The surface this antibody Fv came to cover was a patch of helices and adjoining loops on a helix-turn-helix transcriptional regulator from Actinomycetota. All structures and outcomes here are predictions, with no binding measurements behind them.

Target sequence: MPTDSLGTAIRAARAAHGLSLQQVAERAGCSPGYVHKLEMDRVRTPSPRVLAGLAEALGLPYDQLMGAAGYEPLATAPTPPAMPGAIKRYSNAHIVKLLEEVQRELAAIRELLATTIRVQ

Starting Fv: VH: QVQLVESGGGVVQPGRSLRLSCAASGFTFSSYIMHWVRQAPGKGLEWVAIISADGDRKYYADSVKGRFTISRDNSKNTLHLQMNSLRAEDTAIYYCARDVEPDDDDELDFNMGVWGQGTTVTVSS VL: QSVLTQPPSVSEAPRQRVTISCSGSSSNIGVEDVNWYQQFPGKAPKLLIYYQGIRISGVSDRFSGSKSGTSASLAISGLQSEDEAYYYCAAVDRSLNTLVFGGGTKLTVL

Predicted starting complex, target first:
Amino acid sequence: MPTDSLGTAIRAARAAHGLSLQQVAERAGCSPGYVHKLEMDRVRTPSPRVLAGLAEALGLPYDQLMGAAGYEPLATAPTPPAMPGAIKRYSNAHIVKLLEEVQRELAAIRELLATTIRVQ
Amino acid sequence: QVQLVESGGGVVQPGRSLRLSCAASGFTFSSYIMHWVRQAPGKGLEWVAIISADGDRKYYADSVKGRFTISRDNSKNTLHLQMNSLRAEDTAIYYCARDVEPDDDDELDFNMGVWGQGTTVTVSS
Amino acid sequence: QSVLTQPPSVSEAPRQRVTISCSGSSSNIGVEDVNWYQQFPGKAPKLLIYYQGIRISGVSDRFSGSKSGTSASLAISGLQSEDEAYYYCAAVDRSLNTLVFGGGTKLTVL
């Protein structure tokens, strides 16, 4: 299976244990609303303390939850891949110009979204 | 203890202005979405405005848009509502409210879990 | 005229169960979670239920919220005289781009 999102993994394990949001939250030391937001993948930086509590409450490997949340494991660093062949290089000035173009496009998108309370 | 205390209400004539304030204590004010909600005498609840924790996103009910401005000062733990061009239909108790959960995603929540006791605004000739 | 429709009043005997309905549309309850608020006369509202039926800490499990289609219900079991209050439903309406409240329901415990 491809890697499930943090929220999908939490929701599936909670359903498998037949636990309510309230029961999981009590065991993990957080609010049930926070568990709900985690299950919906709405939390930008999930708390490692809460992830540890969820791992314990749901019988999930802690490292699996931390990995799904985007935290890097201490024991493994990837070996950089070899770079075969020549790659065309851009000057710093060209890179800055490209980044400025991306920033302008992002600003335009933010402006379009600023008039609604829900992102569709 | 978590507490919200509104002030600045009063009796004013139509067309005038008032500025409401809400003092927050007992929680990390800068982490939470804040709201203003009003209730006309003998009537139900009406949502007025929302502001994100950092103050960058603000939205208003159509009935007040262009006349009211929500703002916050996170260094002083205060929320404000500037009310201009007041009308008789703005007469209400105005409540300051905090969302249940900290502001930590792109979607605004409207789960008003902590409320002040309100401040009364009366607009009459 | 409220976007979300609630009965103006409901009543029931102590220890019984009552439900309070909230009727909306596909632009609000059909696609958004429903909140429930309790308000005693002269007091600020108090949130009881948010998200998918989650009770706020300290709210009795006698209170439960549910929805089906474009309608929602607040159920109160084991009615007590202390439950006598006004009850409001609320949801975001995506078409109106605003939070909408129901008109409120006065609960009387007989």

Binder residues are marked HC (heavy chain) or LC (light chain), and unmarked residues are the target's. Numbering runs sequentially along each chain. The parent is the best design at any given step.

The first step made the replacements HC Asp106Glu/LC Ile29Asp, in CDR-H3 and CDR-L1. The old residues had no assignable contacts, since the starting Fv lacked a reliable pose. The variant scored far above it and became the parent. HC Glu106 lay against Val43 and Arg44, formed a salt bridge with Arg44 and hydrogen-bonded to the backbone of Arg44 and Thr45. LC Asp29 made no lasting contact, so the glutamate's extra reach seemed the likelier cause.

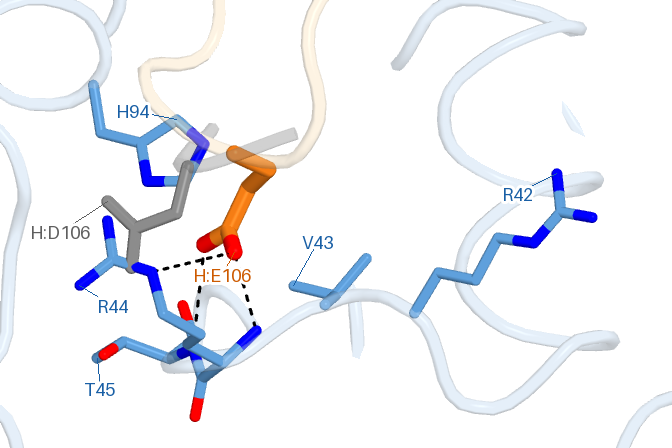
HC Asp106Glu beside target residues Arg42 to Thr45, with the old side chain gray, the new one orange and the target blue. Only one of the repeated predictions is pictured each time, with dashes for its possible hydrogen bonds; the description keeps to bonds found in a majority of the models.

Next came LC Gln52Tyr/Val92Thr, in CDR-L2 and CDR-L3, where neither residue had held a steady contact. The variant scored level with the parent, which stayed. LC Tyr52 only grazed His36 and LC Thr92 found no partner, apparently adding little.

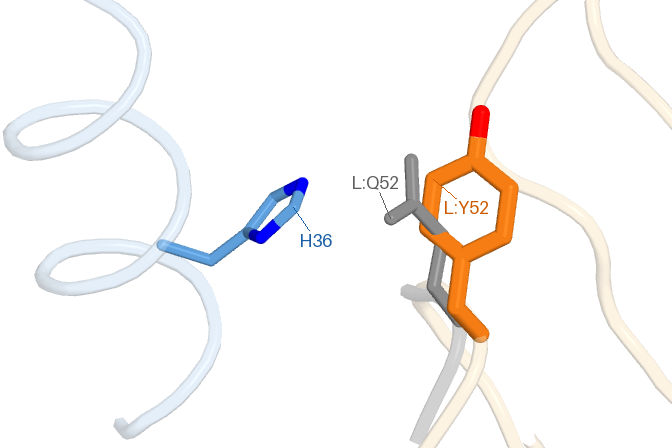
LC Gln52Tyr with the target's His36.

HC Ile33Glu/Glu106Asp changed a CDR-H1 residue without target contacts and shortened the glutamate on the Val43–Thr45 loop. This pair badly underperformed the parent in silico. HC Asp106 merely rested against Arg44, without the salt bridge or hydrogen bonds, and HC Glu33 engaged nothing. Hydrogen bonds to Lys37 and His36 also went, despite new contacts from LC Tyr50 and LC Tyr51. Aspartate was probably too short.

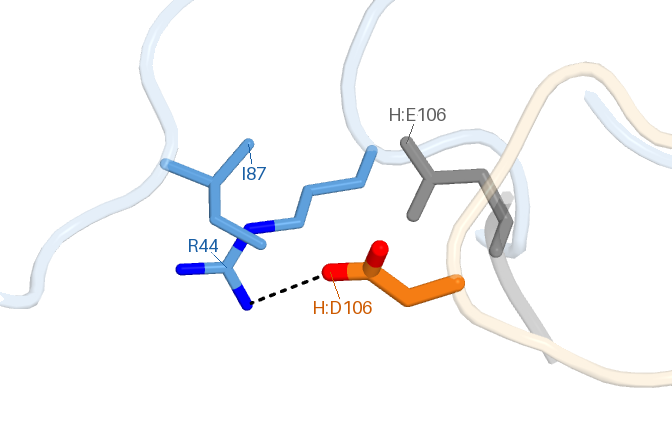
HC Glu106Asp with the target's Arg44 and Ile87.

In HC Asp104Trp/LC Ile54Gln, the aspartate had lain against Tyr34 and paired with Lys37, while the CDR-L2 isoleucine had covered Leu21, Gln22 and Pro32. The result scored far below the parent, and the pose moved. HC Trp104 kept Tyr34 but had no charge for Lys37, and LC Gln54 retained only Leu21. Either the lost ion pair or the reduced nonpolar packing could have been responsible.

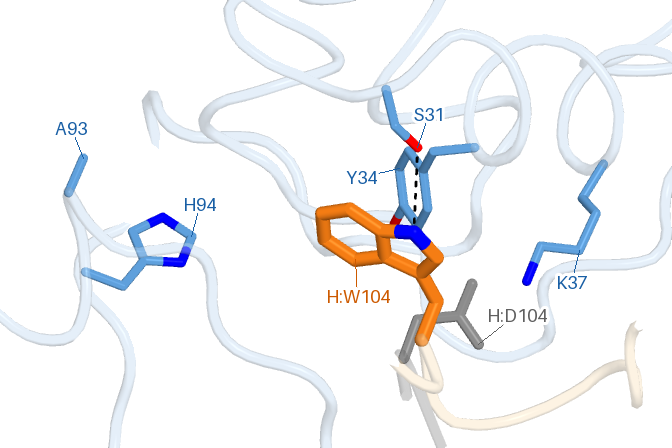
HC Asp104Trp among target residues including Ser31, Tyr34 and Lys37.

The following step combined HC Glu106Asp/LC Gln52Tyr, again altering the residue on the Val43–Thr45 loop and a glutamine with no partner. It scored far below the parent. HC Asp106 kept the salt bridge and backbone hydrogen bond to Arg44 but missed Thr45, and contacts with Ser31 and Lys37 dropped away. LC Tyr52 made no lasting contact and had seemed harmless before, which pointed to the shortened acid.

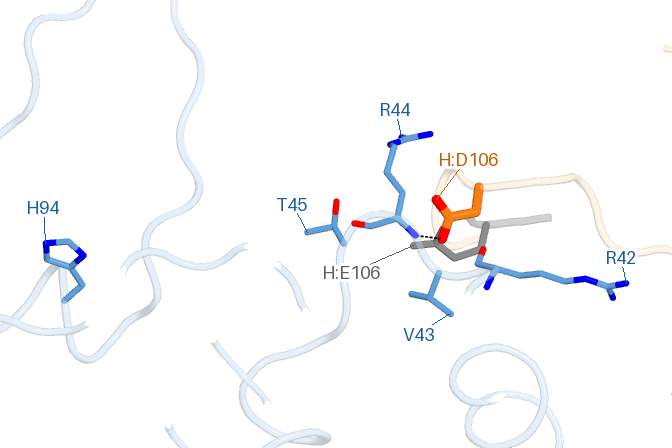
HC Glu106Asp beside target residues Arg42 to Thr45.

HC Asp105Leu/Glu106Tyr removed two neighboring acids, the first of which had hydrogen-bonded to Arg44 through its own backbone, beside the second's salt bridge. In silico, the variant underperformed the parent. HC Leu105 preserved the backbone bond, but HC Tyr106 offered only packing against Arg42 and Arg44. The pose shifted, and CDR-H3 lost contacts with Ser31, Gly33 and Lys37. Aromatic bulk seemed a poor substitute for a carboxylate.

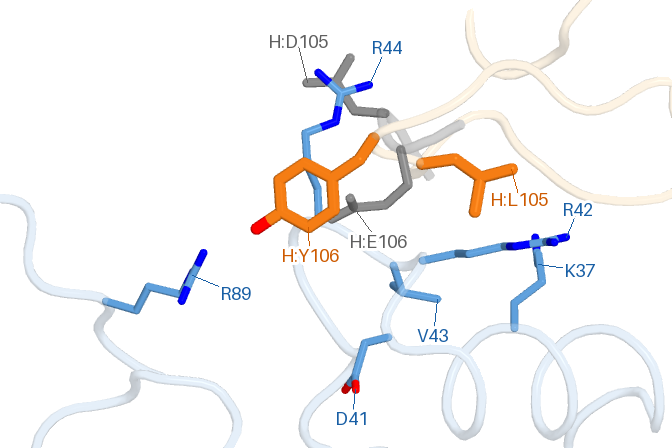
HC Asp105Leu/Glu106Tyr near the target's Lys37 and Asp41 to Arg44.

In CDR-L2, LC Tyr51Lys/Arg55Tyr replaced a ring lying on Gly33 and His36 and an arginine that brushed Gln22. The pair scored below the parent. Both new residues kept those contacts, but LC Asp33 lost its hydrogen bond to His36, and HC Glu106 its packing on Arg44. A lysine may have been unwelcome so near the target's basic residues.

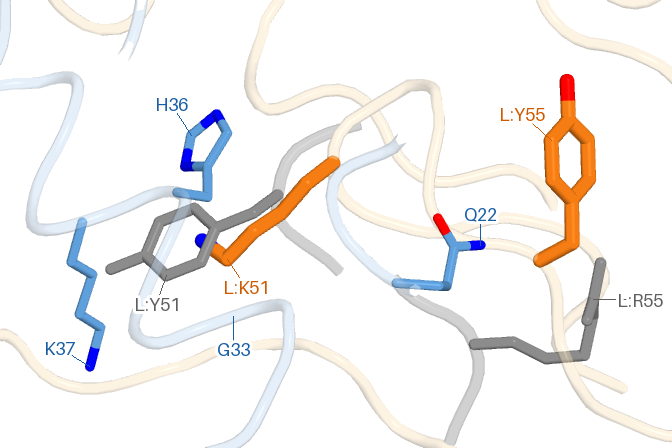
LC Tyr51Lys/Arg55Tyr with the target's Gln22, Gly33, His36 and Lys37.

HC Asp109Ser/LC Ile56Pro changed a CDR-H3 aspartate paired with Lys37 and a CDR-L2 residue without target contacts. This variant outperformed the parent in silico and took its place. HC Ser109 hardly reached Lys37, but HC Glu107 now packed against that lysine. The smaller residue may have let the acidic loop settle, or LC Pro56, which made no steady contact, may have stiffened its own loop.

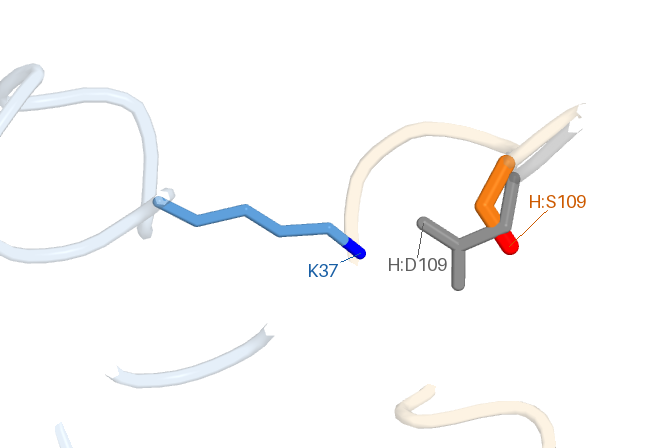
HC Asp109Ser with the target's Lys37.

Then came HC Ser31Lys/Ser109Glu, at a CDR-H1 serine with no partner and the serine skimming Lys37. The design scored below the new parent. HC Glu109 formed a salt bridge with Lys37, while HC Glu107 lost both its packing and its backbone hydrogen bond there. An acid at HC 109 perhaps competed for the lysine, although HC Lys31, itself without contacts, could have contributed.

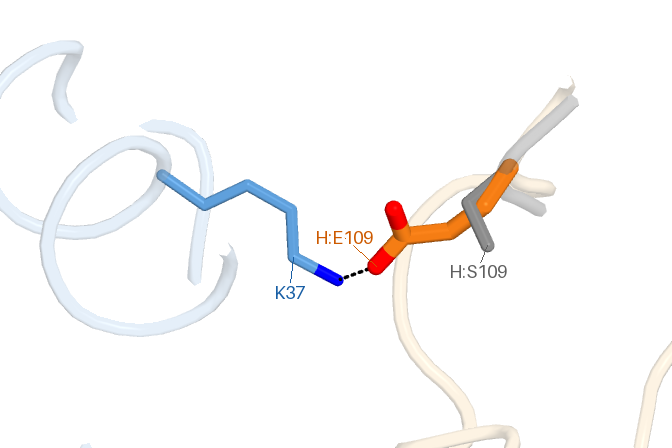
HC Ser109Glu with the target's Lys37.

Before HC Asp105Glu/LC Asp33Asn, the heavy-chain aspartate had just grazed Arg104 and the light-chain one had paired with Arg42. These replacements underperformed the parent in silico. HC Glu105 brushed Arg44, LC Asn33 hydrogen-bonded to His36 without the salt bridge, and HC Glu106 let go of Thr45. New ion pairs from LC Asp29 to Arg42 and LC Glu32 to Arg11 apparently did not compensate.

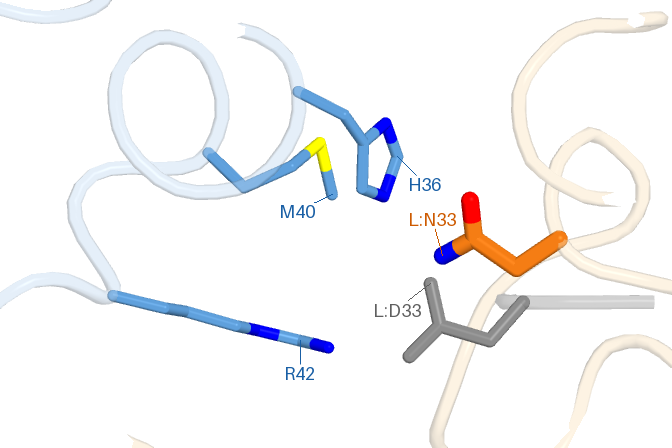
LC Asp33Asn with the target's His36, Met40 and Arg42.

HC Glu101Thr/Ser109Tyr replaced a CDR-H3 glutamate hydrogen-bonded to Ser31 and the Gly33 backbone, along with the serine beside Lys37. The variant scored far below the parent and had no reliable pose. Threonine may have been too short to keep those bonds, or tyrosine too large for its place.

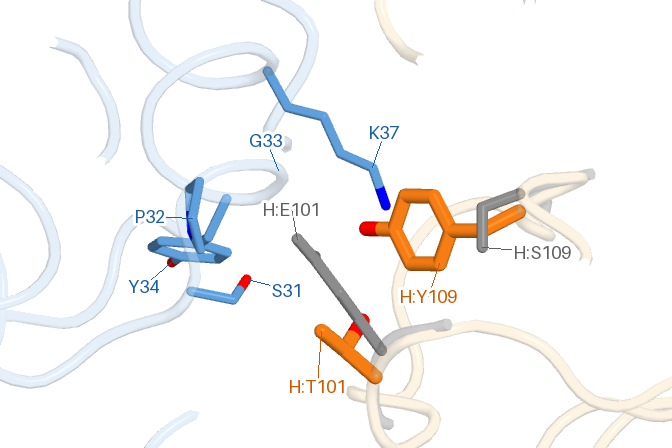
HC Glu101Thr/Ser109Tyr near the target's Ser31 to Tyr34 and Lys37.

With LC Gln52Tyr/Arg94His, the changes fell on the unpartnered glutamine and a CDR-L3 arginine whose positive charge sat close to Arg42. The variant scored above the parent and was carried forward. LC His94 hydrogen-bonded to Arg42, which also gained a salt bridge from LC Glu32. LC Tyr52 now lay against His36, and LC Ile54 against Gln22. Relief of charge repulsion was the likeliest explanation, since the tyrosine had brought no evident gain earlier.

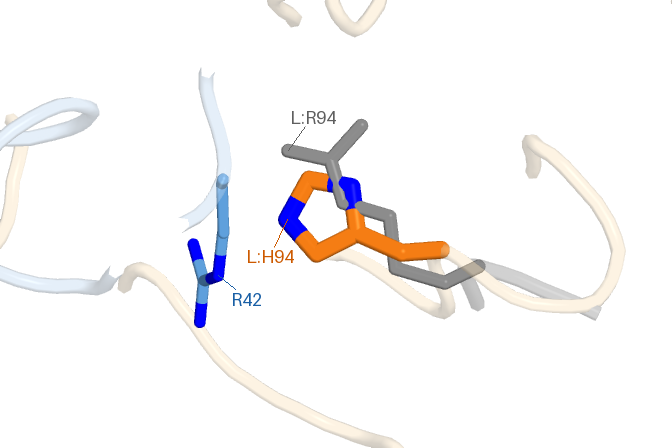
LC Arg94His with the target's Arg42.

HC Ile33Asn/LC His94Arg altered the noncontacting CDR-H1 isoleucine and the histidine bonded to Arg42. It underperformed the parent in silico. LC Arg94 again put like charges together, and LC Asp33 lost its bond to His36. This fitted the repulsion argument, though HC Asn33, still without a partner, might have had an indirect effect.

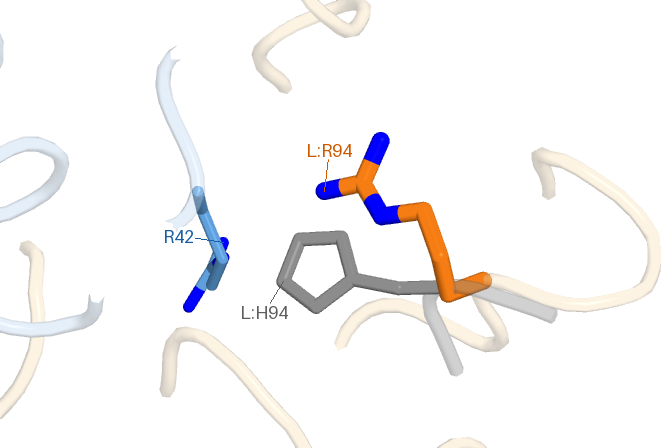
LC His94Arg with the target's Arg42.

LC Glu32Trp/Tyr50Val replaced a CDR-L1 glutamate paired with Arg42 and a framework tyrosine at the edge of Pro32. The pair scored far below the parent. LC Trp32 scarcely met Arg42, LC Val50 had no steady contact, and LC Ile54 slipped off Gln22. The lost salt bridge probably mattered, and the tyrosine may have supported CDR-L2.

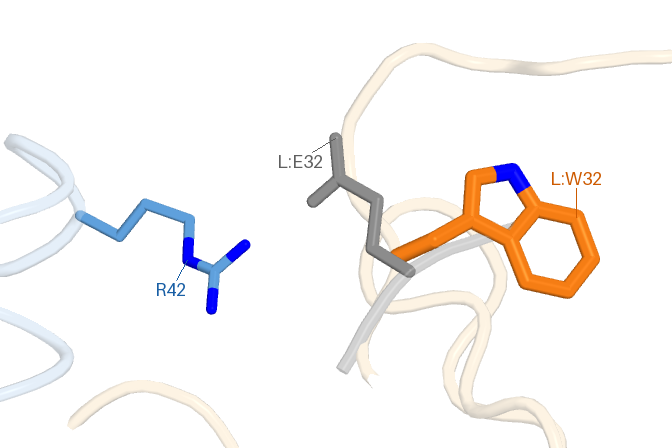
LC Glu32Trp with the target's Arg42.

The best design overall carried HC Asp106Glu/Asp109Ser and LC Ile29Asp/Gln52Tyr/Ile56Pro/Arg94His. It scored far above the start, with a confidently predicted interface.

Final Fv: VH: QVQLVESGGGVVQPGRSLRLSCAASGFTFSSYIMHWVRQAPGKGLEWVAIISADGDRKYYADSVKGRFTISRDNSKNTLHLQMNSLRAEDTAIYYCARDVEPDDDEELSFNMGVWGQGTTVTVSS VL: QSVLTQPPSVSEAPRQRVTISCSGSSSNDGVEDVNWYQQFPGKAPKLLIYYYGIRPSGVSDRFSGSKSGTSASLAISGLQSEDEAYYYCAAVDHSLNTLVFGGGTKLTVL

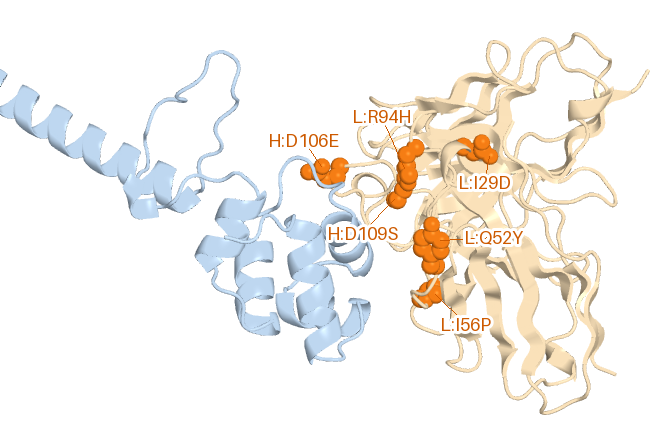
The whole final complex, with the target pale blue, the binder pale orange and side chains differing from the start as orange spheres.

The predictions favored acids placed to meet the target's basic side chains and exposed backbone. The best-supported choice was glutamate at HC 106, long enough to engage both Arg44 and Thr45. HC Glu101 served Ser31 and Gly33, HC Asp104 served Tyr34 and Lys37, and HC Asp105 and HC Glu107 bonded through their backbones to Arg44 and Lys37. Arg42 was best surrounded by HC Glu107, LC Glu32, LC Asp33 and a hydrogen-bonding histidine at LC 94. The helical face suited tyrosines at LC 51 and LC 52 against His36, and nonpolar LC Ile54 over Leu21, Gln22 and Pro32.

Because replacements came in pairs, individual preferences remained inferences. Still, the predictions argued against shortening HC Glu106, trading contacting acids for aromatics, or placing positive charge near Arg42. Nor was more acid always favored: the best design had a small, neutral serine at HC 109.